The surface this nanobody covers on the mutator protein MutT, from an unclassified Geomicrobium, spans strands, loops and a short stretch of helix, mixing hydrophobic side chains with charged ones. Every structure and outcome here is a computed prediction, not a laboratory measurement.

Target sequence: MKTRQMAVALINNQQGEYLFLKKRNDHDFLAGFYVPIGGHIRPEELINVKQACLREVYEETGLEQKDLHNVQYKYLLVRYVDDEIRLQYVFTMSTLGTPTSSEEGDLYWLTSEQLLTRRVTPPIKAMVEHFERDGKETNDMFVGTLGTGGWMQWSTLIDC

Starting nanobody: EVQLQESGGGLVQAGGSLRLSCAASGSTFSSRNSGWYRQAPGKQREVVAVIFIGGQTDYVDSVKGRFTISRDNAKNTVYLQMNSLKPEDTAVYYCNVFGDDISSKSEWGKGTLVTVSS

Predicted structure:
């Protein structure tokens, strides 16, 4: 059984818009899809997933740690696909800085309403909806799993 | 490890219909997102339609109302029903499978040619 581990940043501006990337249209890219900032966690980064997230933010947007506020580990998305466990470690944060597009793709500030109409994968869309409805109102961390029928299921990660 | 085989392309008159099929081996469509893309001569490849693991669909504006993507999990096959075809639909059509994460890698078929004559 294989694992794939990704760090993801949900970055808000003062207006509450989300920073998303529309990746370049090549064969490793979905044309017209918007994705949050993030990428693969390197093996040596597993001890500090937050630093992997901040590295991806810098590489894809130019925003440095000093430009980022209220960095919080908020979601763990867990999926099982084709003998592979996929883990996305999601950090929420805000910025007053101005991001700069990279060769990864063009950057967009999108409202939650705009995300509902844009080509965004269902798990990410469900996470933003959960964040808007429940997640931003608390300091709790949440685990998201893909249930039967393709819907995300949410649980609060509590002290065990 | 996924292998994809498209079929159903051919020559058709404008206003006609075709049904493209994409059969998968090595993995199942019920556990993967999949889609149809097309590439006209001298143009970049563009998305036509996608179907997600949960069954949600999405289409490029130019084909909405004319094309329908569907999946038959029992046959491990994804379809593109193309109605009201126009000459500008002429292209090589590719199916693919792709993941939900931000670094998803796509697996592509070899393509099937659709030619729509005026």
């Amino acid at each position: 059984m294989k694992t794939r581990q990704m760090a993801v940043a949900l970055i808000n501006n003062q207006q509450g818009e989300y920073l998303f990337l529309k990746k370049r249209n090549d064969h490793d890219f979905l044309a017209g899809f918007y994705v949050p900032i993030g990428g693969h966690i390197r093996p040596e980064e597993l001890i500090n997933v937050k630093q992997a997230c901040l590295r991806e933010v810098y590489e894809e947007t130019g925003l440095e740690q000093k430009d980022l506020h209220n960095v919080q580990y908020k979601y763990l998305l867990v999926r099982y696909v084709d003998d592979e466990i996929r883990l996305q470690y999601v950090f929420t944060m805000s910025t007053l800085g101005t991001p700069t597009s990279s060769e990864e793709g063009d950057l967009y500030w999108l409202t939650s309403e705009q995300l509902l109409t844009r080509r965004v994968t269902p798990p990410i869309k469900a996470m933003v909806e959960h964040f808007e409805r429940d997640g931003k109102e608390t300091n709790d961390m949440f685990v998201g799993t893909l249930g039967t029928g393709g819907w995300m299921q949410w649980s609060t990660l509590i002290d065990c | 490890e996924v292998q994809l085989q498209e079929s159903g392309g051919g020559l058709v008159q404008a206003g006609g219909s075709l049904r493209l099929s994409c059969a998968a081996s090595g993995s199942t469509f019920s556990s993967r997102n999949s889609g149809w893309y097309r590439q006209a001569p001298g143009k970049q490849r563009e998305v036509v339609a996608v179907i997600f693991i949960g069954g949600q669909t999405d289409y490029v504006d130019s084909v909405k109302g004319r094309f329908t993507i569907s999946r038959d999990n029992a046959k491990n096959t994804v379809y593109l029903q193309m109605n009201s075809l126009k000459p500008e639909d002429t292209a090589v059509y590719y199916c693919n499978v792709f993941g939900d994460d931000i670094s998803s890698k796509s697996e592509w078929g070899k393509g099937t040619l659709v030619t729509v004559s005026s």

Residues are numbered sequentially along each chain, without an antibody numbering scheme. Every edit is made to the template, the best binder so far.

## Trial 1: Phe52Leu

Problem: Would Phe52Leu make the binder hold on more firmly?

Solution: No, the predicted hold is far weaker. In CDR2, Phe52 rests against target Phe33, Thr121 and Pro122. Leucine yields no reliable pose, suggesting that this patch needs a broad ring. The template stays.

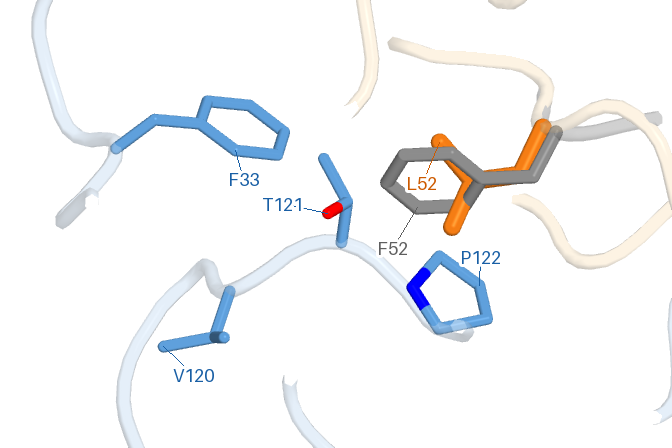
Phe52Leu beside target Phe33, Thr121 and Pro122, with the old side chain gray, the new one orange and target residues blue. In every panel, a dashed line is a polar contact in that particular model; the description keeps to bonds found in a majority of the models.

## Trial 2: Ser27His and Asp101Gln

Problem: What would you anticipate from Ser27His with Asp101Gln?

Solution: A steep predicted decline, with no convincing placement. The template keeps CDR1's Ser27, which hydrogen-bonds to target Asp82, and CDR3's Asp101, which forms a salt bridge with target Arg86. Losing either could be responsible.

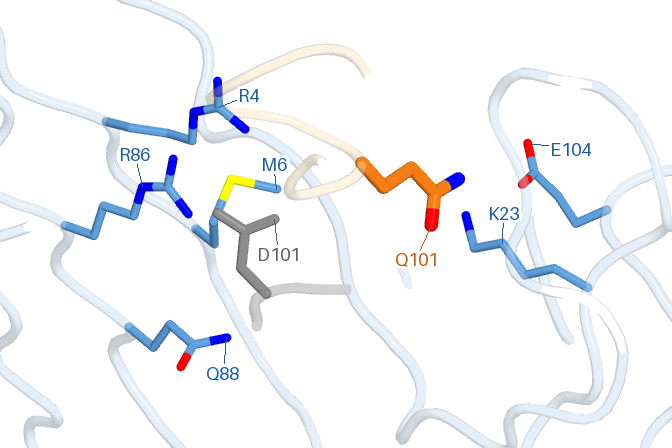
Asp101Gln, laid onto the earlier pose, near target Arg4, Met6 and Arg86.

## Trial 3: Phe52Val

Problem: Suppose we swap in Phe52Val. Is that an upgrade?

Solution: No, a large predicted downgrade, leaving the pose uncertain. Short, branched valine probably cannot span target Phe33, Thr121 and Pro122 as the ring does. Phenylalanine stays.

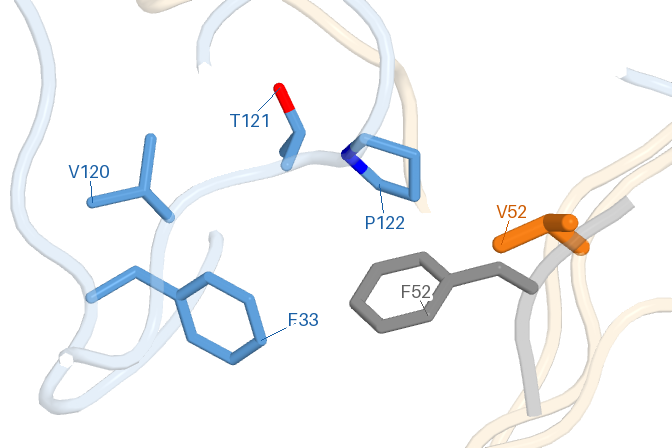
Phe52Val beside target Phe33, Thr121 and Pro122.

## Trial 4: Ser104Asp

Problem: Would Ser104Asp tighten the grip?

Solution: Yes, the modelled grip is firmer, and this becomes the template. In CDR3, serine only grazes target Arg4, whereas aspartate forms salt bridges with target Arg4 and Arg86. That attraction apparently outweighs repulsion from the target's nearby Glu84. Binder Lys105 also settles against target Asp28 and Phe29.

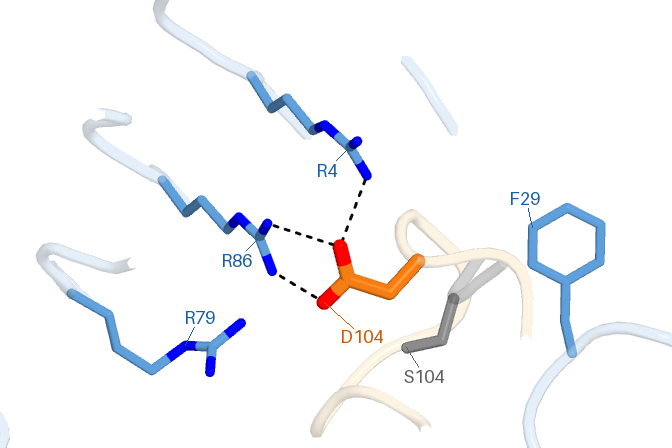
Ser104Asp with target Arg4, Phe29, Arg79 and Arg86.

## Trial 5: Phe52Tyr and Ile53Phe

Problem: What should Phe52Tyr with Ile53Phe do to binding?

Solution: Predicted binding improves, and both edits carry forward. Binder Tyr52 still lies against target Phe33 and Pro122, though no longer Thr121. Next door, isoleucine has no consistent contact, but phenylalanine reaches target Leu146 and Gly150, plausibly burying more nonpolar surface. This trial cannot divide the credit.

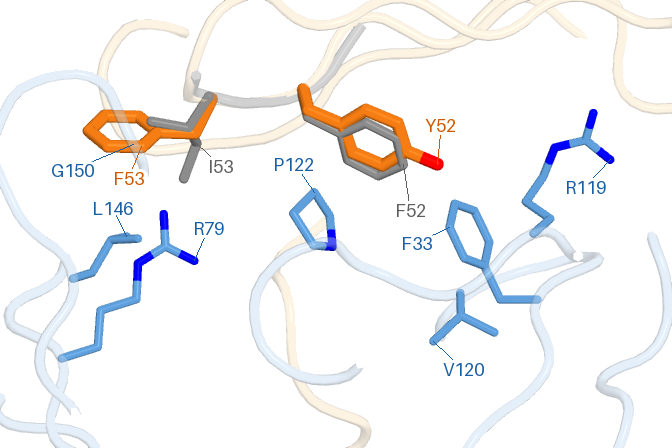
Phe52Tyr and Ile53Phe with target Phe33, Pro122, Leu146 and Gly150.

## Trial 6: Ser31Leu and Phe98Glu

Problem: Is Ser31Leu with Phe98Glu an upgrade?

Solution: No, a major computed downgrade without a dependable pose, so neither is kept. Binder Ser31 hydrogen-bonds to target Asp82 and, through its backbone, Arg79. Binder Phe98 covers target Leu30 and Phe33. Removing the hydroxyl or pushing a charge against that greasy patch could each hurt.

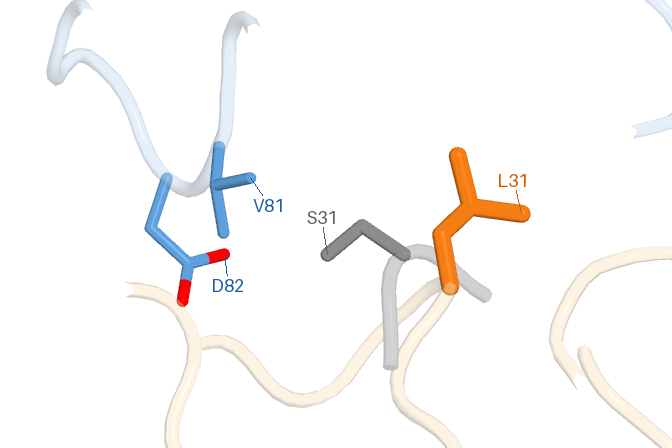
Ser31Leu, laid onto the earlier pose, beside target Val81 and Asp82.

## Trial 7: Gly54Ser and Lys105Asn

Problem: With Gly54Ser and Lys105Asn, would the binder hold more firmly?

Solution: No, it is predicted to hold far less firmly, and no clear pose emerges. The template retains Gly54, which brushes target Gly149 and Gly150, and Lys105, which lies along target Asp28 and Phe29. Serine may crowd the first site, or shorter, neutral asparagine may serve the second poorly.

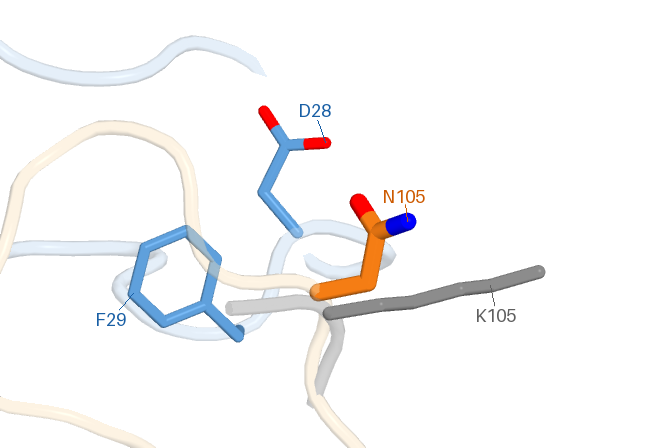
Lys105Asn beside target Asp28 and Phe29.

## Trial 8: Ser31Arg

Problem: If you try Ser31Arg, what do you expect?

Solution: A predicted improvement, giving a new template. This CDR1 position trades hydrogen bonds with target Arg79 and Asp82 for one to the backbone of target Leu146. Arginine's length probably puts that partner within reach.

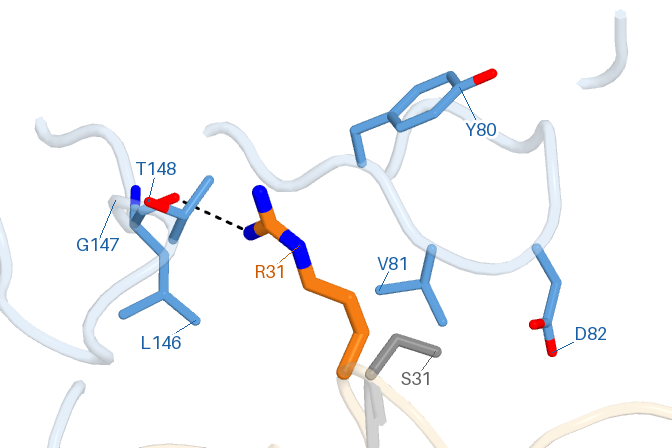
Ser31Arg with target Asp82, Leu146 and Gly147.

## Trial 9: Ser103Asp

Problem: Suppose Ser103Asp goes in. Is that a step up?

Solution: No, predicted binding steps down, and the edit is dropped. Like serine, aspartate touches target Met6 and His40 and makes a backbone hydrogen bond to target Arg4. It adds a hydrogen bond to that histidine, while binder Asp100 loses its backbone bond to target Thr121. With other gains elsewhere, the contacts do not explain the decline.

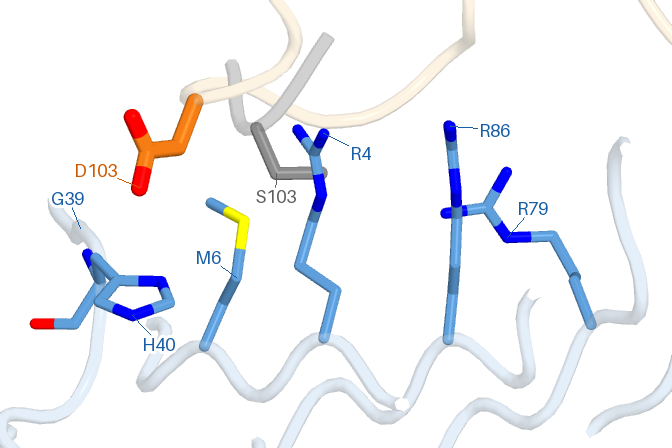
Ser103Asp with target Arg4, Met6 and His40.

## Trial 10: Phe53Trp and Asp58Val

Problem: Would Phe53Trp with Asp58Val strengthen the hold?

Solution: No, the computed hold is much weaker and the placement unreliable, so the template stands. Tryptophan may be too bulky where binder Phe53 meets target Leu146 and Gly150, and valine cannot replace binder Asp58's salt bridge to target Arg119. Either CDR2 edit could be at fault.

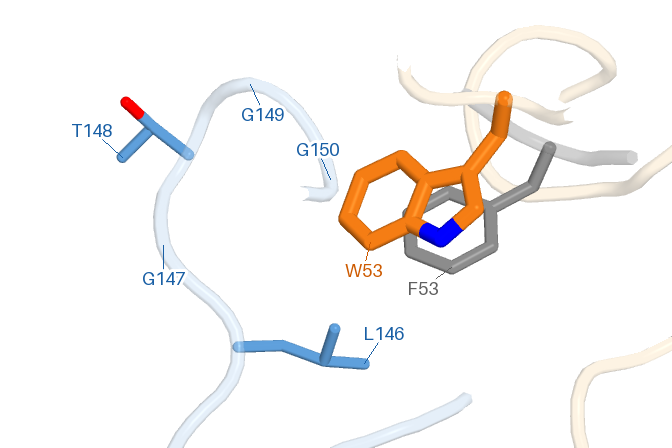
Phe53Trp beside target Leu146 through Gly150.

## Trial 11: Gly54Ile and Phe98Leu

Problem: What outcome would you anticipate for Gly54Ile with Phe98Leu?

Solution: A sharp predicted decline with no trustworthy pose, and both are discarded. Isoleucine adds bulk where glycine skims target Gly149 and Gly150, while leucine removes the ring against target Leu30 and Phe33. Crowding and lost packing are both plausible causes.

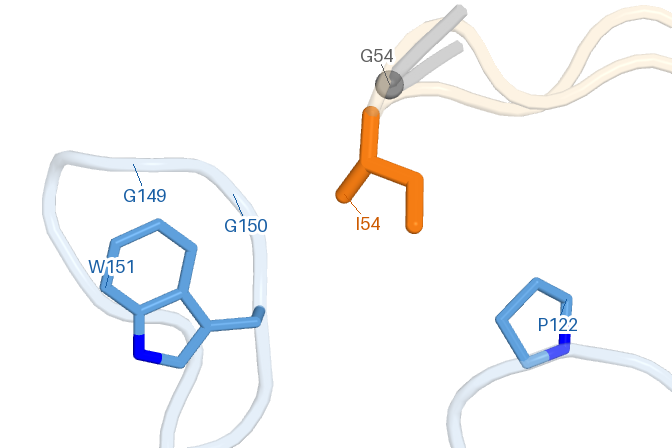
Gly54Ile near target Pro122, Gly149, Gly150 and Trp151.

## Trial 12: Ser103Tyr and Ser106His

Problem: Would swapping in Ser103Tyr and Ser106His be an upgrade?

Solution: Yes, a predicted upgrade, and both CDR3 edits join the template. Binder Tyr103 keeps serine's packing against target Met6 and His40, extends it to Arg4 and Arg86, and hydrogen-bonds to target His40 and the Gln5 backbone. Binder His106 preserves the backbone pairing with target Asp28 and now lies along target Phe29, Leu30 and Ala31, hydrogen-bonding to the backbone of the last two. These polar rings appear to fill space that serines leave empty.

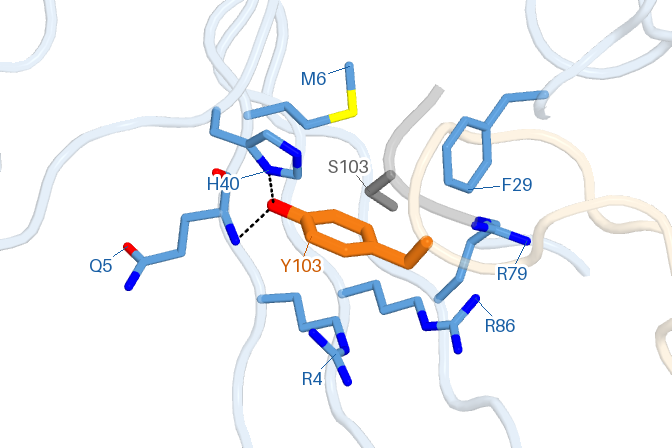
Ser103Tyr with target Arg4, Gln5, Met6, His40 and Arg86.

## Trial 13: Tyr52Phe

Problem: Would Tyr52Phe give a firmer grip?

Solution: No, the modelled grip is far weaker, so tyrosine stays. Phenylalanine still meets target Phe33 and Pro122 and even regains Thr121. The comparison points to tyrosine's hydroxyl as valuable here, although the contacts do not reveal why.

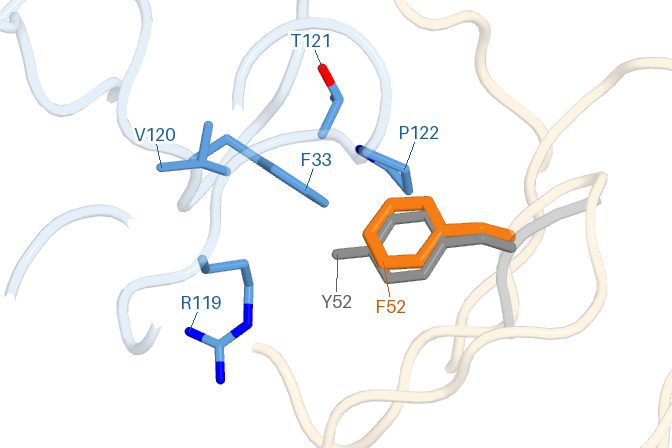
Tyr52Phe beside target Phe33, Thr121 and Pro122.

## Trial 14: His106Ser

Problem: What would you expect from His106Ser?

Solution: A decline in predicted binding, so histidine remains. Serine holds on to the target's Asp28 backbone but gives up the packing and hydrogen bonds along target Phe29 to Ala31. This single reversal indicates that histidine contributes in its own right, probably by covering that loop.

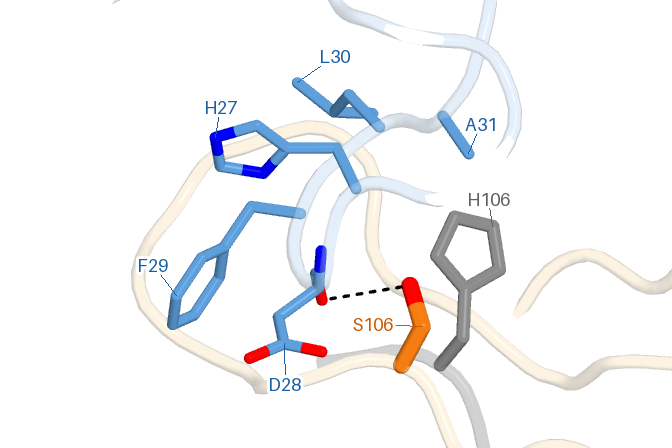
His106Ser beside target His27 through Ala31.

## Trial 15: Asp101Glu

Problem: Suppose we swap in Asp101Glu. Is that an upgrade?

Solution: No, a large predicted downgrade, and aspartate is retained. Binder Asp101 forms salt bridges with target Arg79 and Arg86, whereas glutamate pairs with Arg4 and Arg86. Neighboring binder Ile102 leaves target Gly39 and His40 and picks up Val35. The charge is unchanged, so the extra carbon probably disturbs how CDR3 sits.

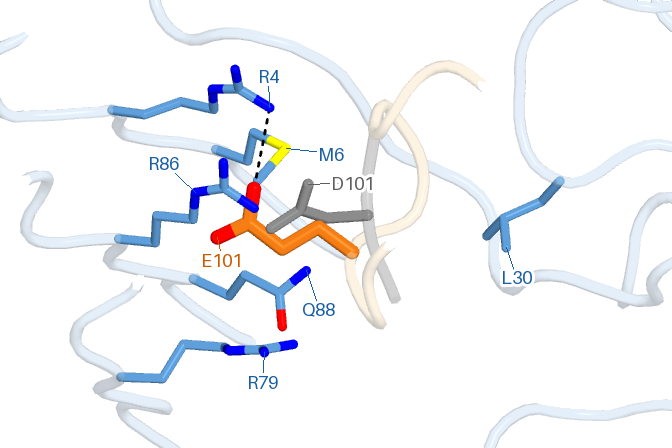
Asp101Glu with target Arg4, Arg79 and Arg86.

## The overall best design

The best design comes from trial 12 and carries Ser31Arg, Phe52Tyr, Ile53Phe, Ser103Tyr, Ser104Asp and Ser106His. Its predicted binding is far better than the starting nanobody's, and its interface is modelled with confidence.

Final sequence: EVQLQESGGGLVQAGGSLRLSCAASGSTFSRRNSGWYRQAPGKQREVVAVIYFGGQTDYVDSVKGRFTISRDNAKNTVYLQMNSLKPEDTAVYYCNVFGDDIYDKHEWGKGTLVTVSS

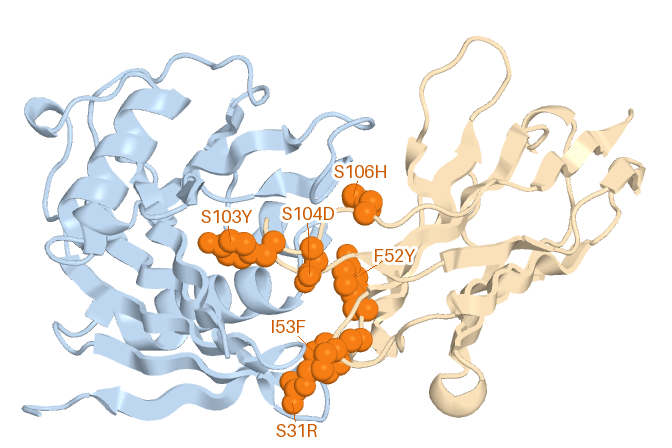
The final complex, with the target pale blue, the binder pale orange and side chains that differ from the start as orange spheres.

## What this target wants

The predictions favor aromatic cover for the target's hydrophobic patches. The clearest case is binder Tyr52 against target Phe33 and Pro122. Binder Phe53 and Phe98 appear to play similar roles, though neither is edited alone.

They also favor precisely placed acids: binder Asp101 and Asp104 by target Arg86, with binder Asp100 and Asp58 pairing with target Arg79 and Arg119, respectively. Exposed target backbone seems to suit longer hydrogen-bonding side chains, namely binder His106 and, less certainly, Tyr103. Binder Arg31 is favored too, although its hydrogen bond is not among the final contacts.

On these predictions, avoid leucine or valine at binder position 52, glutamate at 101, aspartate at 103 and serine at 106. Be cautious about enlarging binder Gly54, where the evidence comes only from paired edits.